Scientist: The target is a RidA family protein from Pseudomonadota: MIKRHRKHRIMHGAVEHNGVLYVGGHAADDISLGMKEQTRQICGKLDKLLAELDSDKSRILSARIYLSDMTRKEEMNEAWLEWIDGDDLPSRATIGGVDLGDPRRLIEVVIIAAKA

The starting antibody Fv, with its heavy chain (HC) and light chain (LC) each numbered sequentially, is: VH: DVQLQESGPSLVKPSQTLSLTCSVTGDPDTSGAWSWIRKFPGNRLEYMGFVNGSGSAYYNPSLKSRISITRDTSKNQYYLDLNSVTTEDTATYYCANGVTGYWGQGTLVTVSA VL: DIVLTQSPATLSVTPGNSVSLSCRASQSVDENLHWYQQKSHESPRLLIKYASDRDSGIPSRFSGSGSGTDFTLSINSVETEDFGMYFCQQDDSFPDTFGGGTKLEIK

Modelled complex:
């Protein structure tokens, strides 16, 4: 019934129930990069996770985007829009002013997606 | 209980297509990532790509348009096609399941004139 | 691509002694780092998943630690059956990548 994927010490990377994937927060691999490139890295990591769990970016239902600096939101939007087609855009909220632990970490993304 | 086994030719000529089959037994679940990985002479490993339960495939950019990974759910098989091979494609080819971490035994494919 | 650097390339040990094998990632992979053993003419065998979670049926003398960029596989009291190749794999970012391996051999 409930399936848990990608076991880590304090969480699972994704939890699946009734055809819905609840995906944990994702940050970029290289946090020395700017907002646009950190966003691109997150999108690539989400592409892989979704593919492995029989989903894809067109099936994202909800996205919560956490930014350390809201003034950089449009850089994030540029990377987001090059990644997701306009007809497939999920519901989304962007929250700024968030302490993400390291000041170089500019963005973290949490999604919920439907499986195929 | 899951078992994976690679099959196909052991010798392929340059410019031809390398075609391999992975047969899966003991797994009734068709979901997850069904991967191909190769080991070159000298023990370097390269992840080639995977196909998921819905049939969508994802490829290492290093292989670009030369690679195709497909599956047949009715036979519990998935396939690798690698086009336009050269001697640099000589390697032991493995199929693997990315969720369980099980690999097949591997099959050596030599590309030689 | 994320580069995984394993050290040492070869490790000679007398059975009964303990060893540690290193895997270092060029960028953080969080806990998405796995260890495999491969003996001659055998398929790779998953030992440790997600840095520290020992796979079912793996002897307790194997343990893994680390997160981010620095990871260690430890083998307490090496047995003769443990000799072979050990490699790490990351699946945090596509494409997955592998370390160059550490050969564990009898001293």
């Amino acid at each position: 019934m409930i399936k848990r994927h990608r076991k880590h010490r304090i969480m699972h990377g994704a939890v699946e129930h009734n055809g819905v994937l609840y995906v944990g927060g994702h940050a970029a691999d290289d946090i020395s990069l700017g907002m646009k490139e950190q966003t691109r890295q997150i999108c690539g990591k989400l592409d892989k996770l979704l593919a492995e769990l029989d989903s894809d970016k067109s099936r994202i239902l909800s996205a919560r985007i956490y930014l350390s600096d809201m003034t950089r939101k449009e850089e994030m939007n540029e990377a987001w829009l090059e990644w997701i087609d306009g007809d497939d855009l999920p519901s989304r909220a962007t929250i700024g002013g968030v302490d993400l632990g390291d000041p170089r970490r500019l963005i973290e993304v949490v999604i919920i997606a439907a499986k195929a | 209980d899951v078992q994976l086994q690679e099959s196909g030719p052991s010798l392929v000529k340059p410019s031809q297509t390398l075609s391999l089959t992975c047969s899966v037994t003991g797994d009734p679940d068709t979901s997850g990532a069904w991967s191909w990985i190769r080991k070159f002479p000298g023990n370097r490993l390269e992840y080639m790509g995977f196909v998921n339960g819905s049939g969508s495939a994802y490829y290492n950019p290093s292989l670009k348009s030369r690679i195709s990974i497909t599956r047949d759910t009715s036979k519990n098989q998935y396939y690798l096609d690698l086009n336009s091979v050269t001697t640099e494609d000589t390697a032991t080819y493995y199929c693997a399941n990315g969720v369980t971490g099980y690999w097949g035994q591997g099959t050596l494919v030599t590309v030689s004139a | 691509d994320i580069v995984l650097t394993q050290s040492p390339a070869t490790l000679s040990v007398t059975p009964g002694n303990s060893v540690s094998l290193s895997c270092r990632a060029s960028q953080s992979v969080d806990e998405n780092l796995h260890w495999y053993q491969q003996k001659s003419h055998e398929s790779p065998r998953l030992l440790i998943k997600y840095a520290s979670d020992r796979d079912s049926g793996i002897p307790s003398r194997f343990s893994g630690s680390g997160s981010g960029t620095d990871f260690t596989l430890s083998i307490n009291s090496v047995e003769t059956e443990d000799f072979g190749m050990y490699f790490c794999q990351q699946d945090d970012s596509f494409p997955d990548t592998f370390g160059g391996g550490t050969k564990l051999e009898i001293k």

Colleague: Every structure and effect described here comes from prediction rather than measurement.

Scientist: What does LC Y50K, in CDR-L2, do?

Colleague: It makes the modelled interaction much weaker, so the starting design remains the running best. The tyrosine lies against target R6, K7 and H8, whereas the mutant cannot be placed reliably. A lysine is probably repelled by this basic loop.

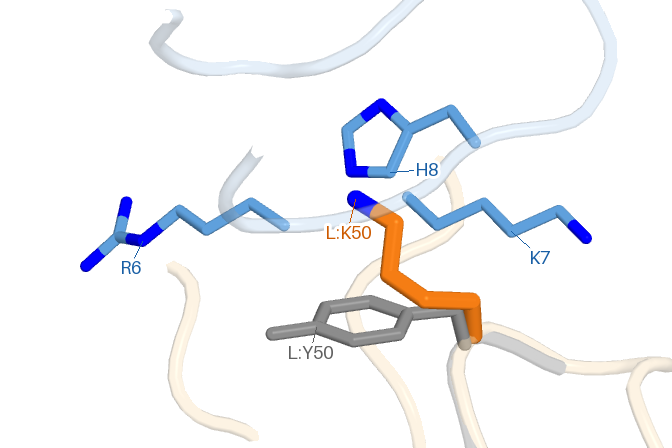
LC Y50K beside target R6, K7 and H8, with the old side chain gray, the new one orange and target residues blue. Only one of the repeated predictions is pictured each time, with dashes for its possible hydrogen bonds; the text goes by what most predictions agree on, which may be fewer bonds.

Scientist: And HC A33P, in CDR-H1?

Colleague: The modelled interface improves, making this the running best. Alanine only grazes E52 on a target helix, while proline rests against it. The ring plausibly fills a small gap and may also steady the binder's loop.

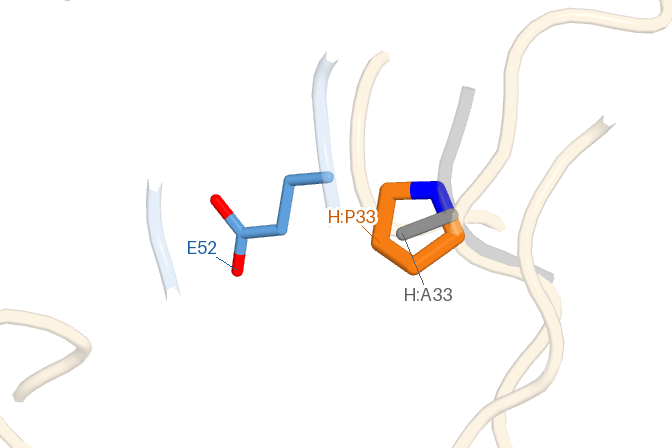
HC A33P next to target E52.

Scientist: Building on that, what about HC F50N with LC Y50R/D96E?

Colleague: That mutant is a far poorer predicted binder. In the running best, HC F50 in CDR-H2 covers target A51 and E52, LC Y50 meets the basic loop, and LC D96 in CDR-L3 forms a salt bridge with target K48. The new arrangement is uncertain. Arginine may repeat lysine's charge problem, but the three effects cannot be separated.

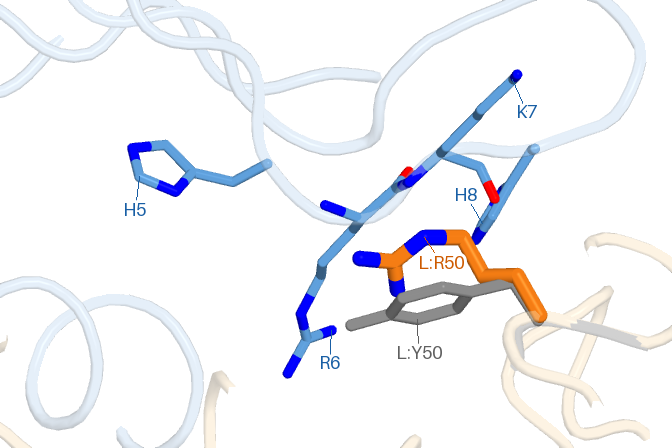
LC Y50R with target H5, R6, K7 and H8.

Scientist: How does HC P33R fare?

Colleague: It scores far below the running best. Proline's contact with target E52 gives way to no dependable binding geometry. Arginine could in principle pair with glutamate, so I infer that a compact fit matters more here than opposite charge.

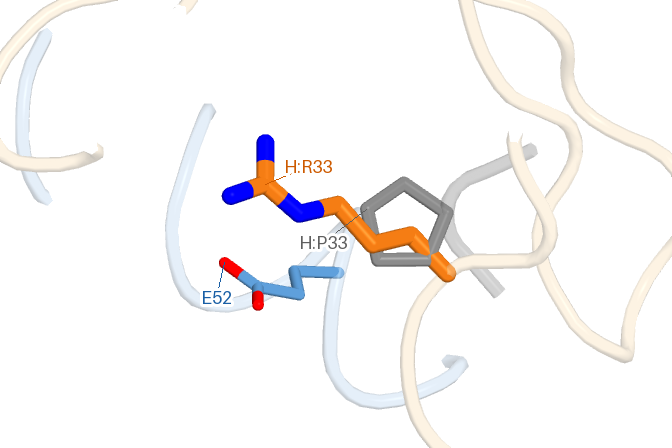
HC P33R beside target E52.

Scientist: What happens with HC G53R and LC E31D/D53A?

Colleague: The modelled interface deteriorates sharply. Beforehand, the HC G53 backbone hydrogen bonds to target D54, LC E31 in CDR-L1 touches target H8 and bonds to the R9 backbone, and LC D53 leans on target K7. The mutant's contacts are unresolved. Added bulk at the glycine, a shorter acid or lost packing could each contribute.

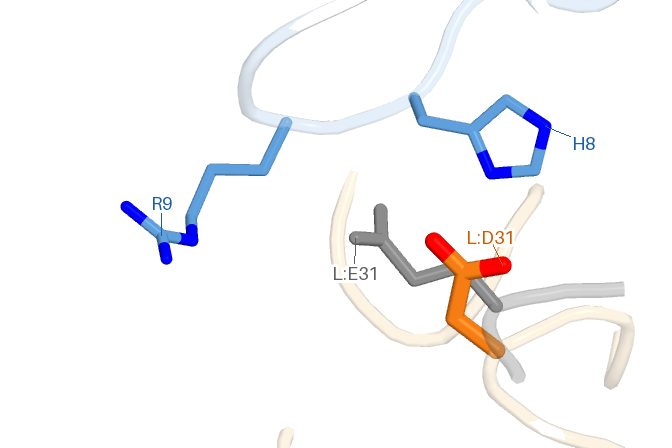
LC E31D near target H8 and R9.

Scientist: And HC F50L/N52H/Y58S, all in CDR-H2?

Colleague: Together they are expected to reduce affinity greatly. All three original residues converge on target A51: the rings lie against it and the asparagine hydrogen bonds to its backbone. No trustworthy complex emerges for the mutant, perhaps because this whole grip on the helix changes at once.

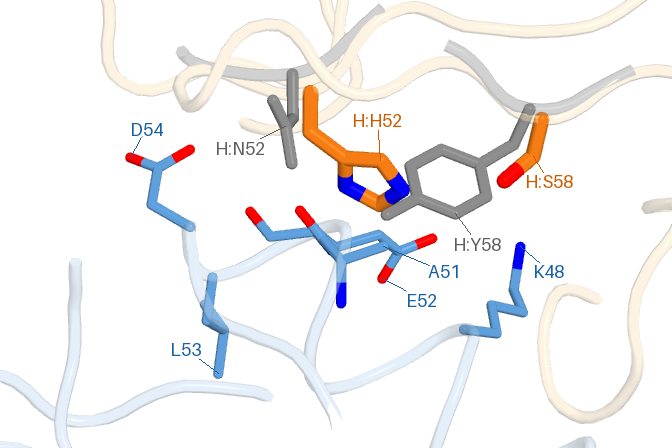
HC N52H/Y58S with target K48, A51, E52, L53 and D54.

Scientist: What about LC D53N, in CDR-L2?

Colleague: The modelled interaction gets stronger, and the mutation joins HC A33P in the running best. Asparagine keeps aspartate's contact with target K7 and adds a hydrogen bond to its backbone. An amide can donate a hydrogen bond where a carboxylate cannot, which may outweigh losing a negative charge near lysine.

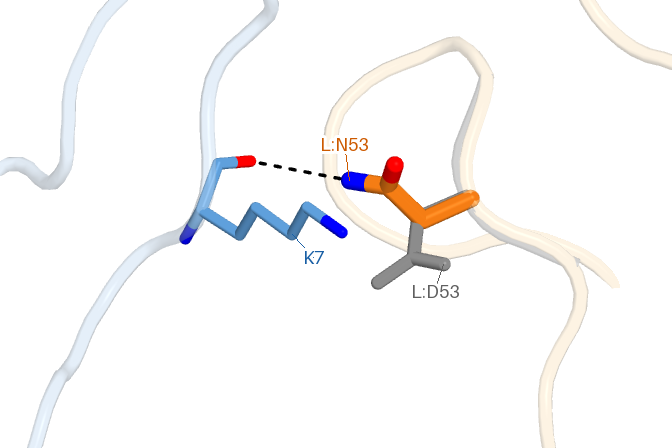
LC D53N beside target K7.

Scientist: What does HC Y58G do?

Colleague: It gives a much poorer predicted binder. Glycine removes the ring that covers target A51, and the antibody's placement becomes doubtful. A small target side chain like alanine probably needs a sizeable partner to reach it.

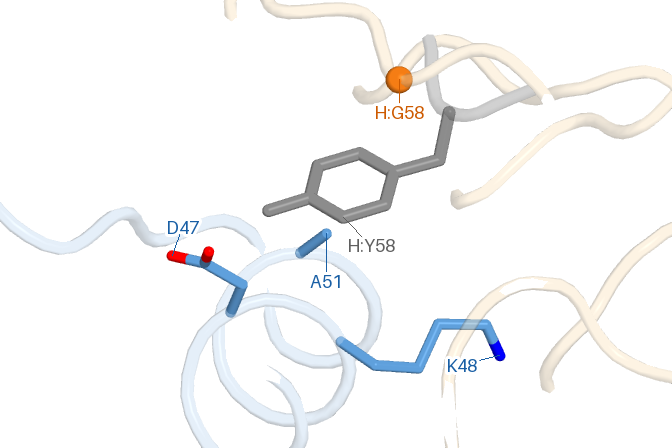
HC Y58G with target D47, K48 and A51.

Scientist: How about HC S54P with LC Y50P/F94G?

Colleague: That scores far below the running best. HC P54 sits closer against target D54 and A116 than serine does, but LC P50 has no consistent target contact, and LC G94 trades ring packing on target K48 for a backbone hydrogen bond. HC Y58 also loses target A51, and LC N53 loses its bond to target K7. The combined losses apparently outweigh the gains.

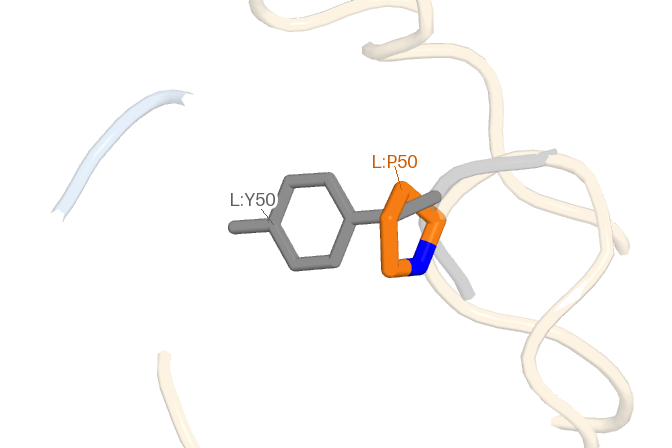
A close-up of LC Y50P.

Scientist: And LC D91R, in CDR-L3?

Colleague: The modelled interaction gets much weaker. The aspartate's backbone hydrogen bonds to target K48. Arginine instead forms a salt bridge with target E52, but brings positive charge close to K48. Meanwhile, LC Q27 loses target D29, LC N32 loses its bond to target H8, and LC D30 approaches the like-charged target D29. Repulsion and disturbed neighbours seem to cost more than the bridge provides.

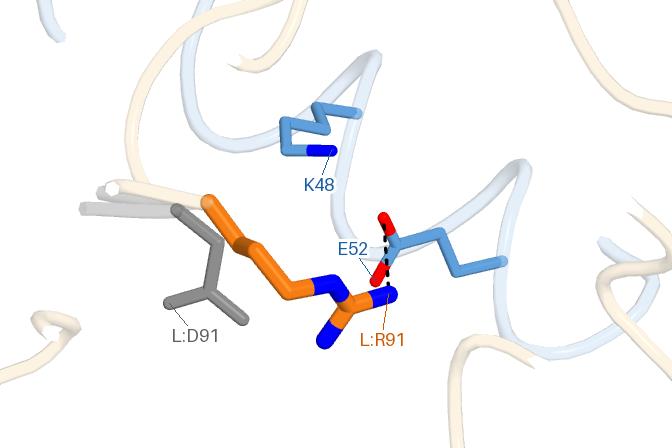
LC D91R with target K48 and E52.

Scientist: What comes of HC F50H/G53H/Y58R?

Colleague: Predicted affinity falls steeply. These positions normally hold target A51, E52 and D54, and the mutant has no well-defined placement. More polar packing residues or crowding at the glycine might be responsible, but neither is isolated.

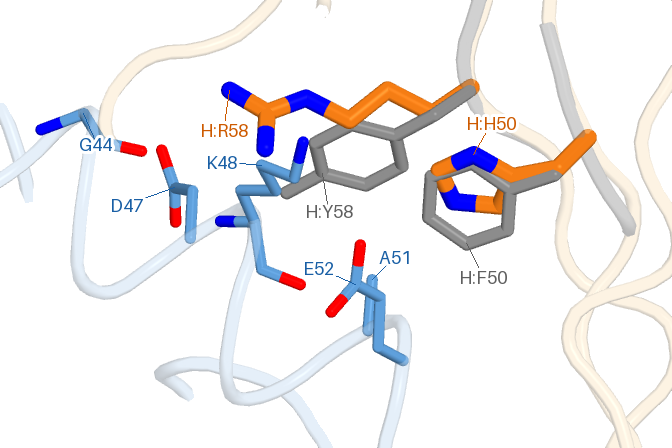
HC F50H/Y58R with target G44, D47, K48, A51 and E52.

Scientist: And HC S31K with LC D91N/D96E?

Colleague: The modelled interface deteriorates badly. HC S31 in CDR-H1 only brushes target D54, while LC D91 and D96 both engage target K48. The new contacts cannot be read reliably. Neutralising one acid and lengthening the other could upset the site around K48, though the added lysine may also matter.

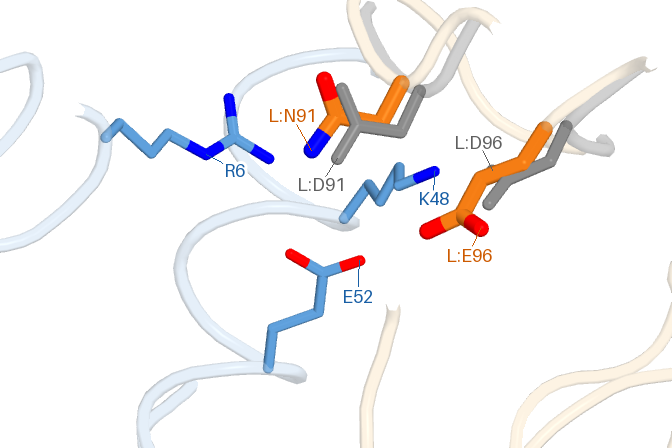
LC D91N/D96E with target R6, K48 and E52.

Scientist: What is the effect of LC D92S, in CDR-L3?

Colleague: It scores about level with the running best, so aspartate stays. That aspartate forms a salt bridge with target K45 but also sits near the acidic target D29. Serine only skims these two and K48. Removing an attraction and a repulsion together may cancel out.

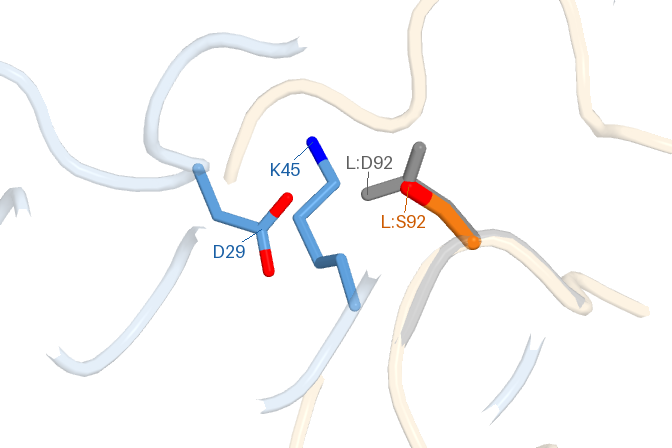
LC D92S with target D29 and K45.

Scientist: How does LC Y50W compare?

Colleague: Predicted binding is essentially unchanged, and tyrosine is retained. Tryptophan covers the same target R6, K7 and H8, while LC D91 comes near the like-charged target E52. The larger ring seems to fit without adding a net benefit.

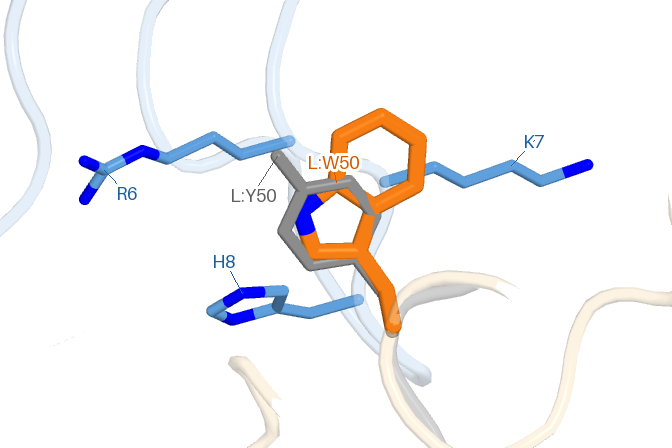
LC Y50W beside target R6, K7 and H8.

Scientist: And LC N53A?

Colleague: It is expected to reduce affinity substantially. Alanine loses the hydrogen bond to the target K7 backbone and hardly reaches that residue. This suggests that asparagine's advantage over aspartate comes from its amide, rather than simply from removing a charge.

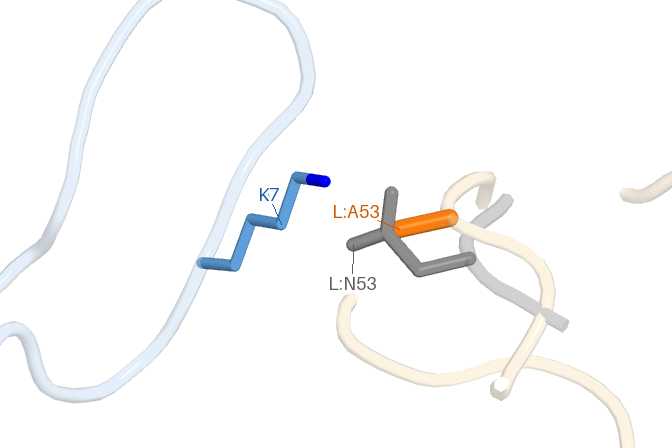
LC N53A next to target K7.

Scientist: What about HC Y58H with LC N32D/F94L?

Colleague: This mutant is a better predicted binder and becomes the running best. HC H58 still rests on target A51, and LC L94 on target K48. In CDR-L1, LC D32 keeps the hydrogen bond to target H8 and adds a salt bridge with target R6, which now pairs with LC D91 too. That charge pairing is a plausible explanation, although no single mutation can take the credit.

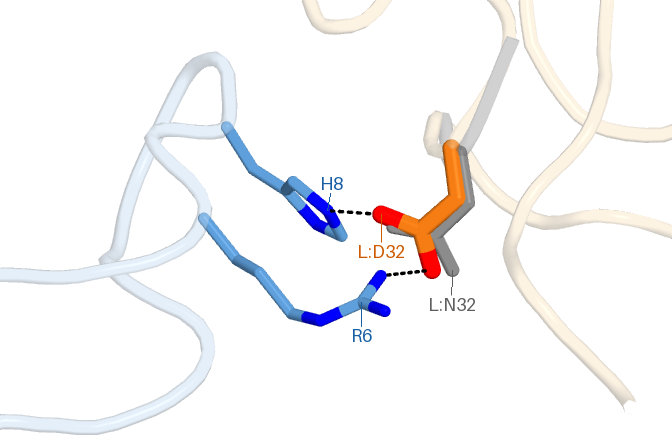
LC N32D with target R6 and H8.

Scientist: On that background, what does LC Y50E do?

Colleague: The modelled interaction stays about as strong, so tyrosine remains. Glutamate lies along the same target R6, K7 and H8. LC D30 gains a salt bridge with target K45, and LC D32 and N53 gain packing against target R6 and K7, respectively. A ring therefore seems dispensable here if its replacement suits the basic loop.

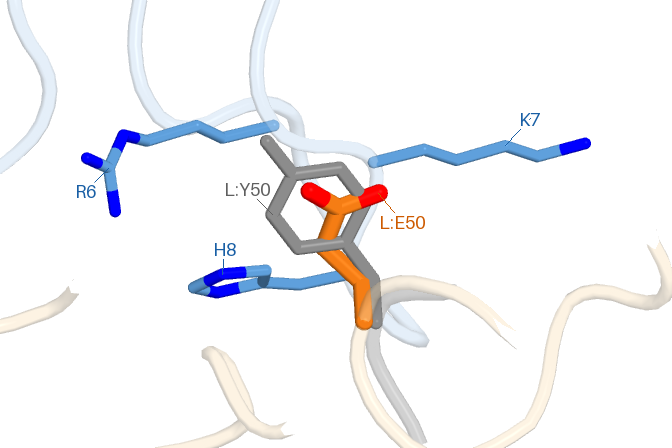
LC Y50E beside target R6, K7 and H8.

Scientist: Which design is best overall?

Colleague: The one carrying HC A33P/Y58H and LC N32D/D53N/F94L. It is a far better predicted binder than the start, with a confidently modelled interface: VH: DVQLQESGPSLVKPSQTLSLTCSVTGDPDTSGPWSWIRKFPGNRLEYMGFVNGSGSAHYNPSLKSRISITRDTSKNQYYLDLNSVTTEDTATYYCANGVTGYWGQGTLVTVSA VL: DIVLTQSPATLSVTPGNSVSLSCRASQSVDEDLHWYQQKSHESPRLLIKYASNRDSGIPSRFSGSGSGTDFTLSINSVETEDFGMYFCQQDDSLPDTFGGGTKLEIK

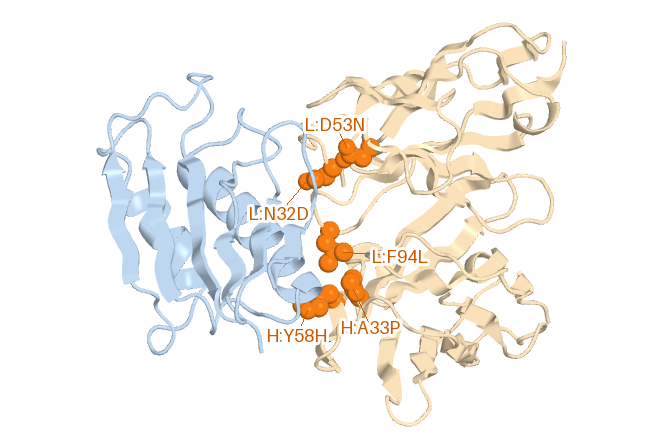
The whole final complex, with the target pale blue, the binder pale orange and side chains that differ from the start as orange spheres.

Scientist: So what does this target want from a binder?

Colleague: Around the target's R6 to R9 loop, the predictions favor acids and hydrogen bonding partners: LC D32 and D91 for R6, LC E31 for H8 and R9, and an amide at LC 53 for the K7 backbone. LC 50 accepts tyrosine, tryptophan or glutamate. Target K48 is held by the LC D91 backbone, the acid of LC D96 and a hydrophobic side chain at LC 94, while LC 92 can give up its acid.

Along target A51 to D54, they favor a close fit: compact proline at HC 33, rings at HC 50 and 58, and hydrogen bonds from HC N52 and the G53 backbone. Several of these positions change only in combinations, so their individual needs are less certain. The clearest things to avoid are positive side chains at LC 50, LC 91 and HC 33, and trimming away the side chains at HC 58 or LC 53.